Substitutions in a minibinder against a Tetracentron sinense glutathione S-transferase

The starting design is a 64-residue minibinder with two helices, modelled against a glutathione S-transferase from Tetracentron sinense.

Target sequence: MAEVKVPVLVHNGKPIAESLVILDYIEDTWKENPILPENPYDRAMARFWGKFAEEKCLTEVWTAFCTEGHGQEKAVESAIETLRILDKQVKGKKFFGGETIGFLDLVVGWIPHWLTALEEVGGMKILDAETLPSLHEWADNVIQILMIKERLPPMEKVINYFQVAENTCFL

Starting design: MDDDSSDRRRRRRRRFFRLFRLFIKTYFLLIAAELKSKDGDDDGKEIIESLKRLVEFLWSFFSR

Co-folded model of the target and the binder:
């Protein structure tokens, strides 16, 4: 099997690779319901934080999930500090995009469902209302969006996948 | 023998992470496309169908 490393969208017979590139392409191609702000500085910041989140947040969480024993506690702390950056960015907002989900919300939208499953299986607590209050509230807001809620894979299946993955991490 | 076992664990770990990462990225690209689309937009429907097929394909590796 060829290694599939990044999403590829084929549109009008032309391939477009990389999730953030595809997201920008979708935004540029269809002008309705914008996911990026109009202000150029705010657009640049949305893209900056999107790249940061894609590169760091998922990796830090996965590292914590795969780390054994006493080392896990330090890895969890590192993941929390990385997510604290997002917590600050969403403080006082319903979504990163404001009143509706935007670019960054879509990049980190995995957190409410998949991070919860990783915490359950890995016996760790990262997304906590006391340490990450704004991000925790944001997660509740995201999971209530009907389009997302209806399409989420069943939690039990996600947990099973990570249970198998956890055995692989420590075998 | 420990080196061989360690190499197998690293390869499996990378595979699980890669599939997980690919799935969530594709899933939220589909959400983005659906948020942007309008009824009667044939171009938007093509993108949504393409992403749906990819999400379904990746999901087949998650569900046993």
């Amino acid at each position: 099997m060829a290694e599939v490393k990044v999403p590829v969208l084929v549109h009008n017979g032309k391939p477009i690779a990389e999730s953030l590139v595809i997201l920008d392409y979708i935004e540029d191609t269809w002008k309705e319901n914008p996911i990026l702000p109009e202000n150029p500085y705010d657009r640049a910041m949305a893209r900056f934080w999107g790249k940061f989140a894609e590169e760091k947040c998922l990796t830090e969480v996965w590292t914590a999930f795969c780390t054994e024993g006493h080392g896990q506690e330090k890895a969890v702390e590192s993941a929390i500090e990385t997510l604290r950056i997002l917590d600050k960015q969403v403080k006082g907002k319903k979504f990163f995009g404001g009143e509706t989900i935007g670019f960054l919300d879509l990049v980190v939208g995995w957190i409410p469902h998949w991070l919860t499953a990783l915490e359950e299986v890995g016996g760790m607590k990262i997304l906590d209302a006391e340490t990450l209050p704004s991000l925790h509230e944001w997660a509740d807001n995201v999971i209530q969006i009907l389009m997302i809620k209806e399409r989420l894979p069943p939690m039990e299946k996600v947990i099973n996948y990570f249970q198998v993955a956890e055995n692989t991490c420590f075998l | 023998m420990d080196d061989d076992s360690s190499d197998r664990r690293r390869r499996r770990r990378r595979r699980f992470f890669r599939l997980f990462r690919l799935f969530i990225k594709t899933y939220f690209l589909l959400i983005a496309a659906e948020l942007k689309s309008k009824d009667g937009d044939d171009d938007g429907k093509e993108i949504i169908e393409s992403l749906k097929r990819l999400v379904e394909f990746l999901w087949s590796f998650f569900s046993r």

The binder's first helix makes most of the contacts. It runs from the target's C-terminal end, across a hydrophobic surface around target L58, W62 and W114, to a loop containing target W30 and N33. The second helix touches target L9, H11 and Y161, among others.

All structures and effects here come from computation, and none was measured in an experiment. Each design is compared with its parent, the best design up to that point. Substitutions are always in the binder, and target residues are identified as such.

1. What does F16->L/F20->Y/L35->V do to the starting design? Prediction: The modelled interface deteriorates sharply, and the parent stays. In the first helix, L16 loses the phenylalanine's contacts with target W62 and V164. Y20 keeps target W114 and F162 but loses L58, W62 and L118, while V35 retains the leucine's partners. A hydroxyl may be unwelcome in the hydrophobic site around position 20, though the substitutions are not tested separately.

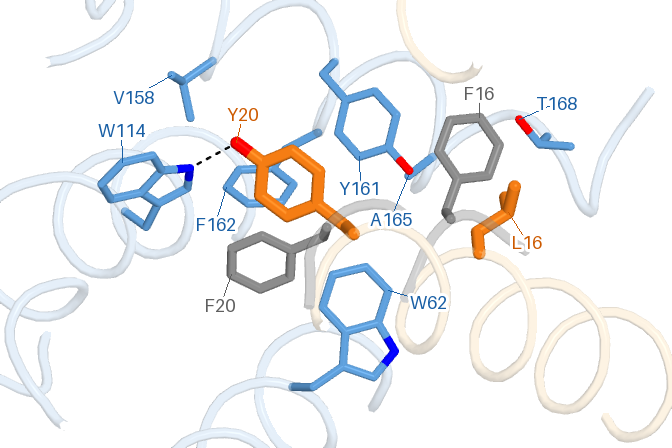
F20->Y and F16->L near target W62, W114, Y161 and F162, with old side chains gray, new ones orange and target residues blue. Each close-up shows one of several predicted models, with close polar atoms joined by dashes; the discussion ignores those that don't recur across predictions.

2. How does R9->L/K36->Y/W59->Y fare? Prediction: It comes out far behind and is dropped. K36, at the end of the first helix, forms a salt bridge with target E27 and hydrogen bonds to the backbone of target W30, E32 and N33. Tyrosine trades this network for a backbone bond to target I101 and contact with N33 and I35. L9 loses a hydrogen bond to target L171, and Y59 loses target P154 and K157. The lysine's network is plausibly the largest loss.

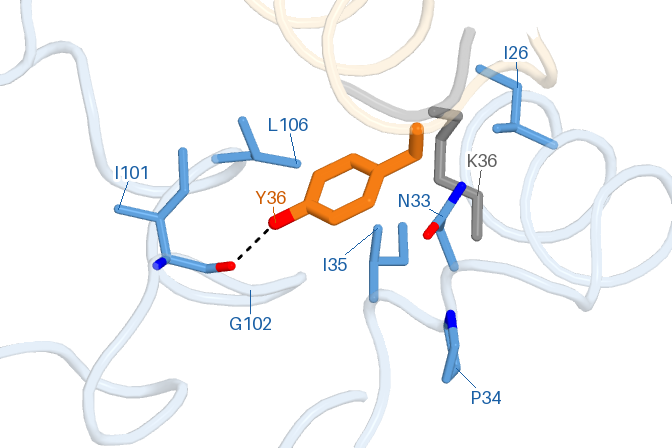
K36->Y with target I26, N33, I35 and I101.

3. What happens with Y27->Q/F28->Y/L54->Q? Prediction: Binding is predicted to be stronger, and this design becomes the parent. Midway along the first helix, Y28 exchanges the phenylalanine's contacts with target W110 and W114 for hydrogen bonds to target S19 and E54, and also meets target L23 and V107. Q27 touches less than the tyrosine but still bonds to the backbone of target R151. In the second helix, Q54 bonds to the backbone of target V8, which leucine only grazed. The new hydrogen bonds may outweigh the losses, which include binder K25's salt bridge to target E54.

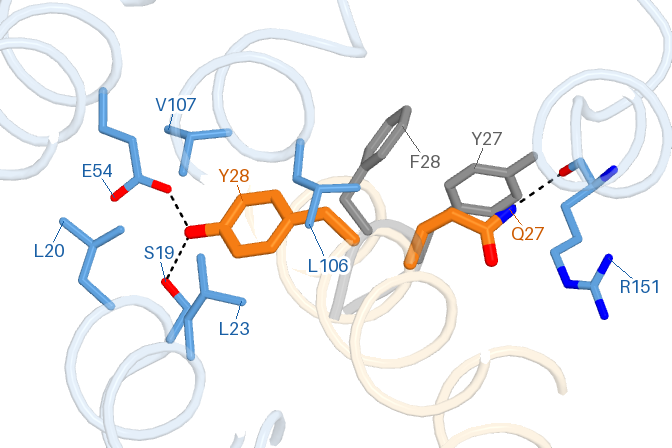
F28->Y and Y27->Q with target S19, L23, E54, L106 and R151.

4. Does F17->K/K38->L/F57->A make a difference? Prediction: The design comes out about level, so the parent stays. K17 keeps the ring's contacts with target L58 and W62, presumably through its long carbon chain, and adds a hydrogen bond to target T59. L38, in the binder's loop, reaches target I26 and W30, while A57 gives up target V4. Gains and losses may cancel.

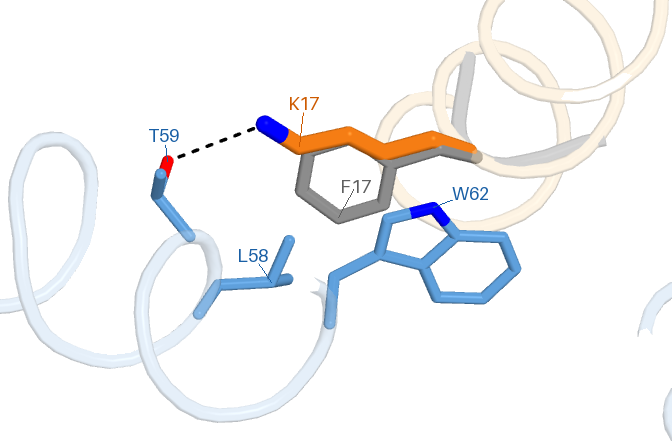
F17->K with target L58, T59 and W62.

5. What is the effect of I24->A/I31->R? Prediction: The modelled interface deteriorates, and neither substitution is kept. I24 nestles among target L58, W110 and W114, whereas alanine scarcely reaches W110. R31 keeps target L106 but exchanges target M147 for E150, without forming a salt bridge. Removing hydrophobic bulk at one site and introducing charge at the other could each contribute.

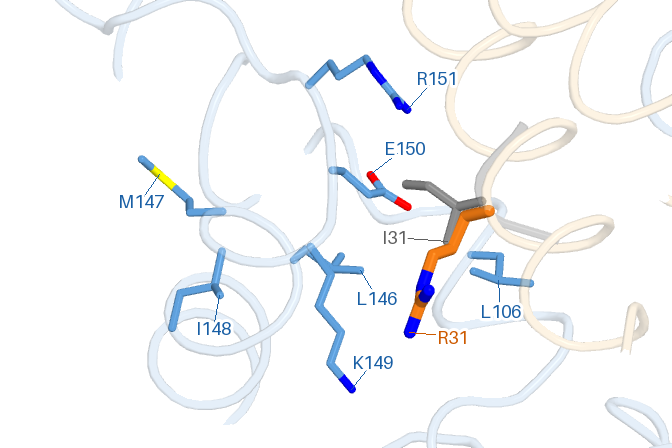
I31->R with target L106, M147, E150 and R151.

6. How does R15->M/F20->M/I31->V compare with the parent? Prediction: It is roughly even and is not adopted. Position 15 hardly touches the target with either residue. M20 loses target L118 but holds L58, W62, W114 and F162, and V31 keeps target L106 and M147. Somewhat smaller side chains seem acceptable at 20 and 31 when they stay hydrophobic.

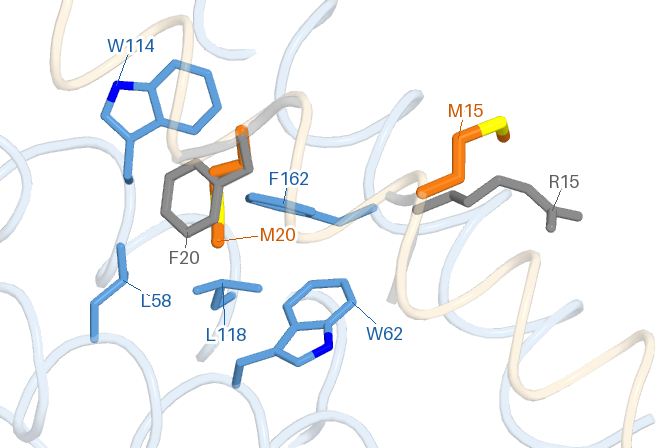
F20->M and R15->M, shown with target L58, W62, W114, L118 and F162.

7. What follows from Q27->D/G44->L? Prediction: Expected binding is essentially unchanged, and the parent remains. D27 replaces a hydrogen bond to the backbone of target R151 with a salt bridge to the same residue, perhaps an even trade. L44, in the second helix, rests against target W30, which glycine hardly reached, but the added contact brings no net gain.

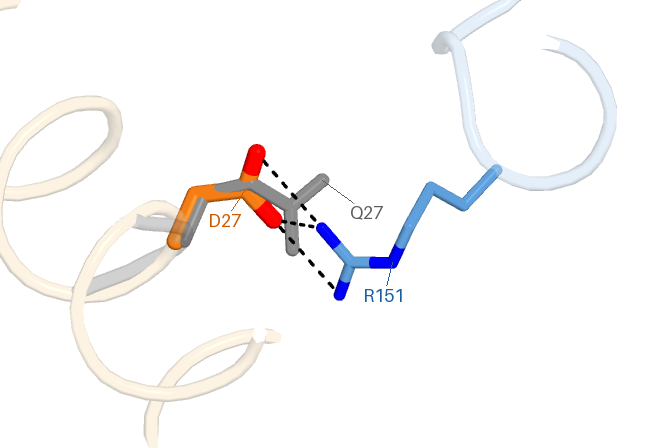
Q27->D with target R151.

8. Where does F17->L/E34->D/L35->F land? Prediction: It lands alongside the parent, which is retained. L17 keeps target W62 but loses L58. The shorter D34 preserves the salt bridge to target R151. F35 keeps target I101 and M147 and exchanges target L106 for side-chain contact with N33 and I35. Each replacement conserves the general chemistry of its site, which may explain the tolerance.

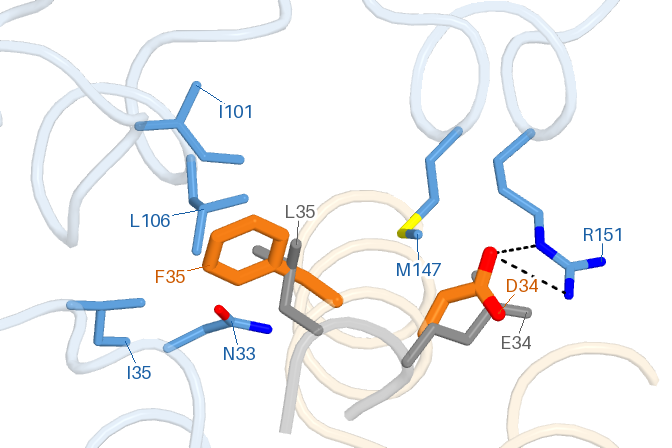
L35->F and E34->D with target N33, I35, I101, M147 and R151.

9. What comes of F16->A/G44->A/I47->V? Prediction: The modelled interface holds about steady, and nothing is carried forward. A16 loses target V164 and A165 but still meets W62 and Y161. A44 touches target W30, and V47 keeps target L9, H11 and W30. Binder R9 and R13 gain salt bridges to target E68, so either the ring at 16 is dispensable or its loss is offset.

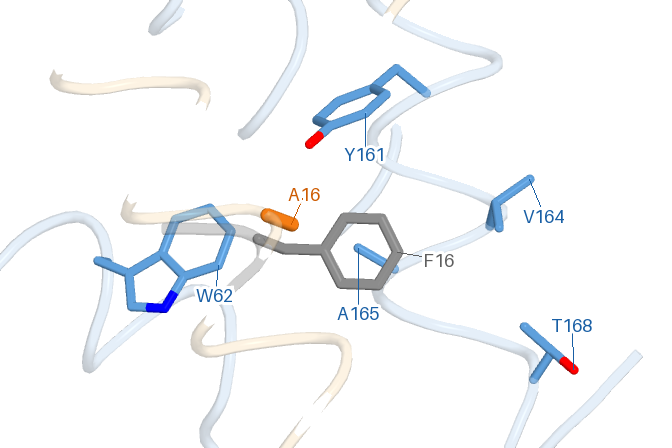
F16->A with target W62, Y161, V164 and A165.

10. How does the interface respond to L22->Q/F62->M? Prediction: The modelled interface improves, and both substitutions pass into the new parent. L22 only skims target V6 and P7, whereas glutamine forms a hydrogen bond to the backbone of V6. Binder K25 and T26 also gain contact with that loop. M62, near the binder's C-terminus, touches target W114 and Y161 as phenylalanine did. The new bond is the more visible explanation, but methionine may contribute too.

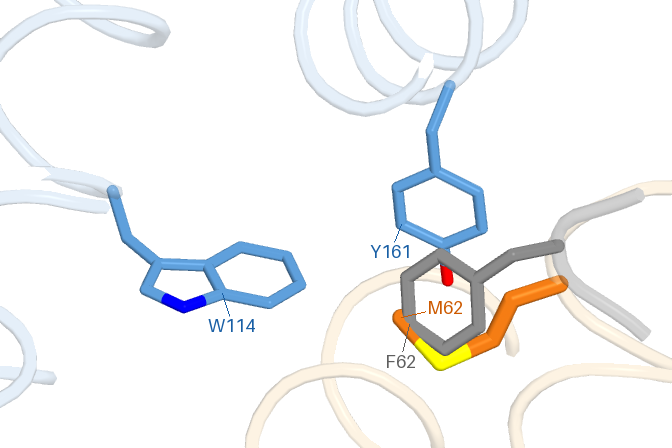
F62->M with target W114 and Y161.

11. What does F20->M/I47->V do to this parent? Prediction: It comes out neither ahead nor behind and is set aside. M20 again gives up only target L118, and V47 matches isoleucine against target L9 and W30. As in design 6, a flexible hydrophobic chain appears able to stand in for the ring at 20.

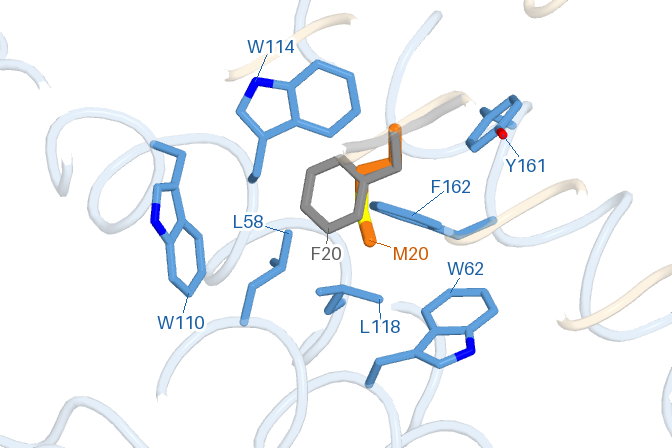
F20->M with target L58, W62, W114, L118 and F162.

12. What is the result of F23->W/Y28->L/K36->Y? Prediction: Predicted binding is weaker, so the parent stands. W23 extends its reach to target V158 and Y161. However, L28 loses the hydrogen bonds to target S19 and E54 and touches only G109, and Y36 again forfeits the lysine's salt bridge and loop hydrogen bonds. Losing these polar anchors probably outweighs the extra surface of the tryptophan.

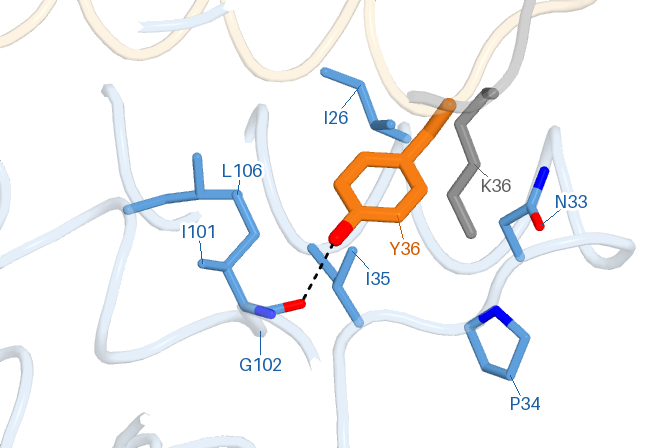
K36->Y with target I26, N33, P34, I35 and I101.

13. How does F16->N/E34->L/I47->Y turn out? Prediction: It falls behind the parent and is discarded. N16 gains a hydrogen bond to target T168 but loses side-chain contact with target Y161 and V164. L34 stays against target M147 but cannot form the salt bridge to R151, and binder K38 loses its bridge to target E32. Y47 has the same partners as isoleucine. A polar amide may suit the largely nonpolar site at 16 poorly, though the contacts single out no cause.

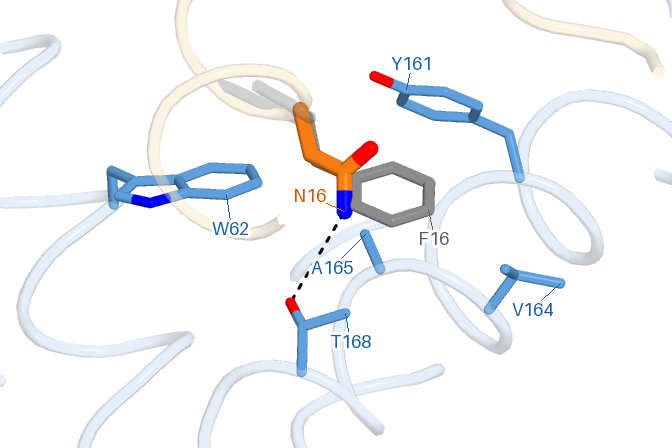
F16->N with target W62, Y161, V164, A165 and T168.

14. What about R21->K/E34->L? Prediction: There is little change in expected binding, and the parent is kept. K21 lies against target L58 as arginine did. L34 trades the salt bridge for nonpolar contact with target R151 and keeps M147. The bridge thus appears dispensable, which shifts suspicion in design 13 toward N16 or Y47.

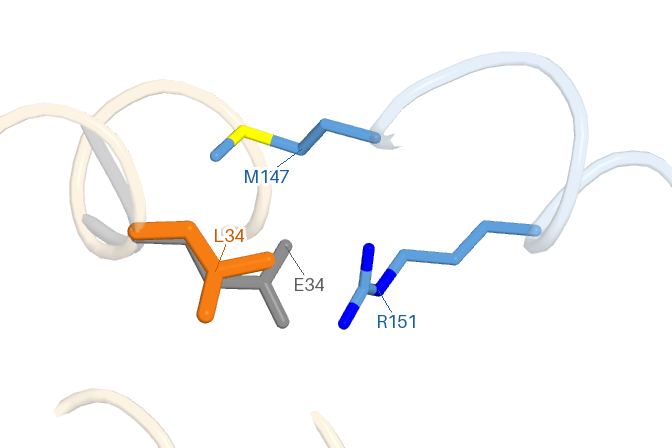
E34->L with target M147 and R151.

15. Does R13->V/E34->W/K52->Q alter the picture? Prediction: It ties with the parent, near enough, and is not taken up. V13 keeps target C169 and exchanges C66 for W62 and T168. W34 leans on target M147 and R151. Q52 removes a positive charge from near target R151 and makes no lasting contact. Relieving that likely repulsion yields no net benefit in this combination.

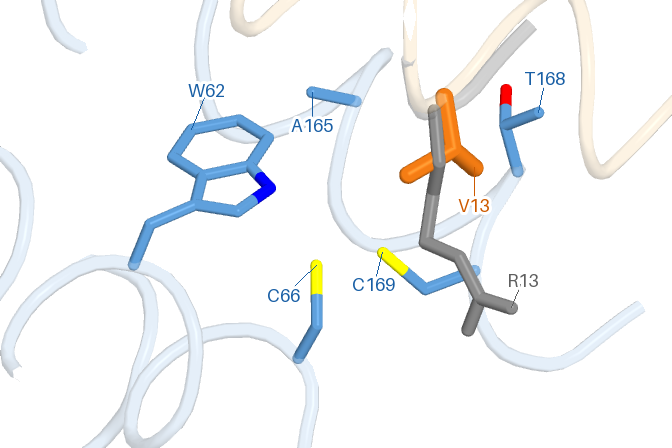
R13->V with target W62, C66, T168 and C169.

16. What does R21->W/Q22->R/D43->N bring? Prediction: The modelled interface deteriorates, leaving the parent in place. W21 adds contact with target E54 while keeping L58. R22 retains the bond to the backbone of target V6 and adds one to V4. N43 still forms a hydrogen bond to target H11, though it otherwise touches it less. These mostly preserved or added contacts do not explain the decline.

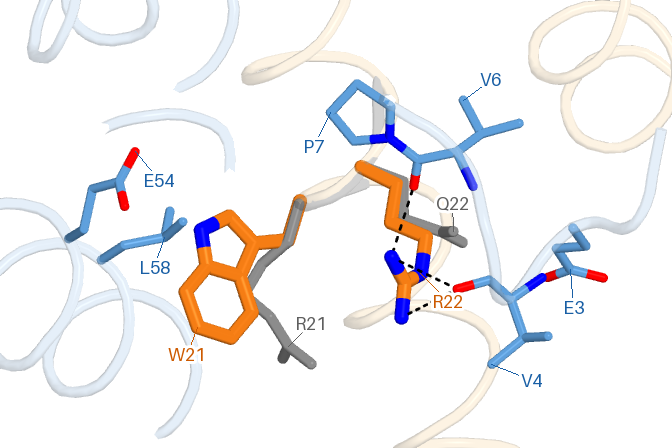
Q22->R and R21->W with target V4, V6, E54 and L58.

17. What is the effect of F16->A/I47->V? Prediction: The design is on a par with the parent, which stays. A16 loses target V164 and A165 but keeps W62 and Y161, including the backbone hydrogen bond to the latter. V47 keeps target L9 and W30. This time no new salt bridges appear, suggesting that the ring at 16 is itself dispensable.

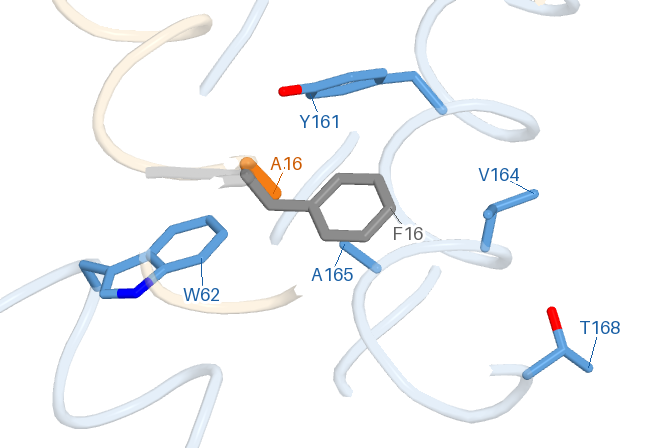
F16->A with target W62, Y161, V164 and A165.

The best design overall is design 10, which carries L22->Q/Y27->Q/F28->Y/L54->Q/F62->M. It comes out far ahead of the starting design in the prediction, and its interface is modelled with confidence.

Final design: MDDDSSDRRRRRRRRFFRLFRQFIKTQYLLIAAELKSKDGDDDGKEIIESLKRQVEFLWSFMSR

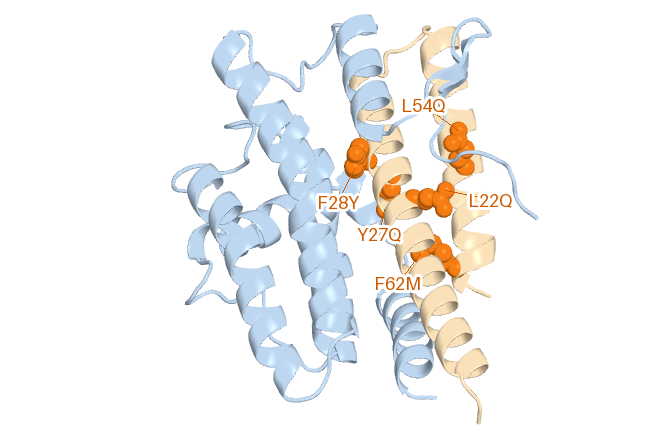
The whole final complex, with the target pale blue, the binder pale orange and side chains that differ from the start as orange spheres.

What does this target want from a binder? The predictions favor a hydrophobic face on the first helix, secured by well-placed polar groups. Because substitutions came in groups, the role of each position is an inference. The hydrophobic face uses phenylalanine or methionine at 20, against target L58, W62, W114 and F162; isoleucine at 24, against target W110 and W114; and isoleucine or valine at 31, against target L106 and M147.

The favored polar anchors are tyrosine at 28, bonding to target S19 and E54, and lysine at 36, engaging target E27 and the backbone of the adjoining loop. Glutamines at 22 and 54 bond to the backbone of target V6 and V8, and glutamine or aspartate at 27 meets target R151. Positions 17 and 34 accept varied side chains, while 16 tolerates alanine and 47 valine.

The predictions argue against tyrosine at 20 or 36, leucine at 28, and alanine at 24 combined with arginine at 31. Asparagine at 16, tyrosine at 47 and the R21->W/Q22->R/D43->N combination also warrant caution, since extra contacts or bulk do not by themselves make predicted binding stronger.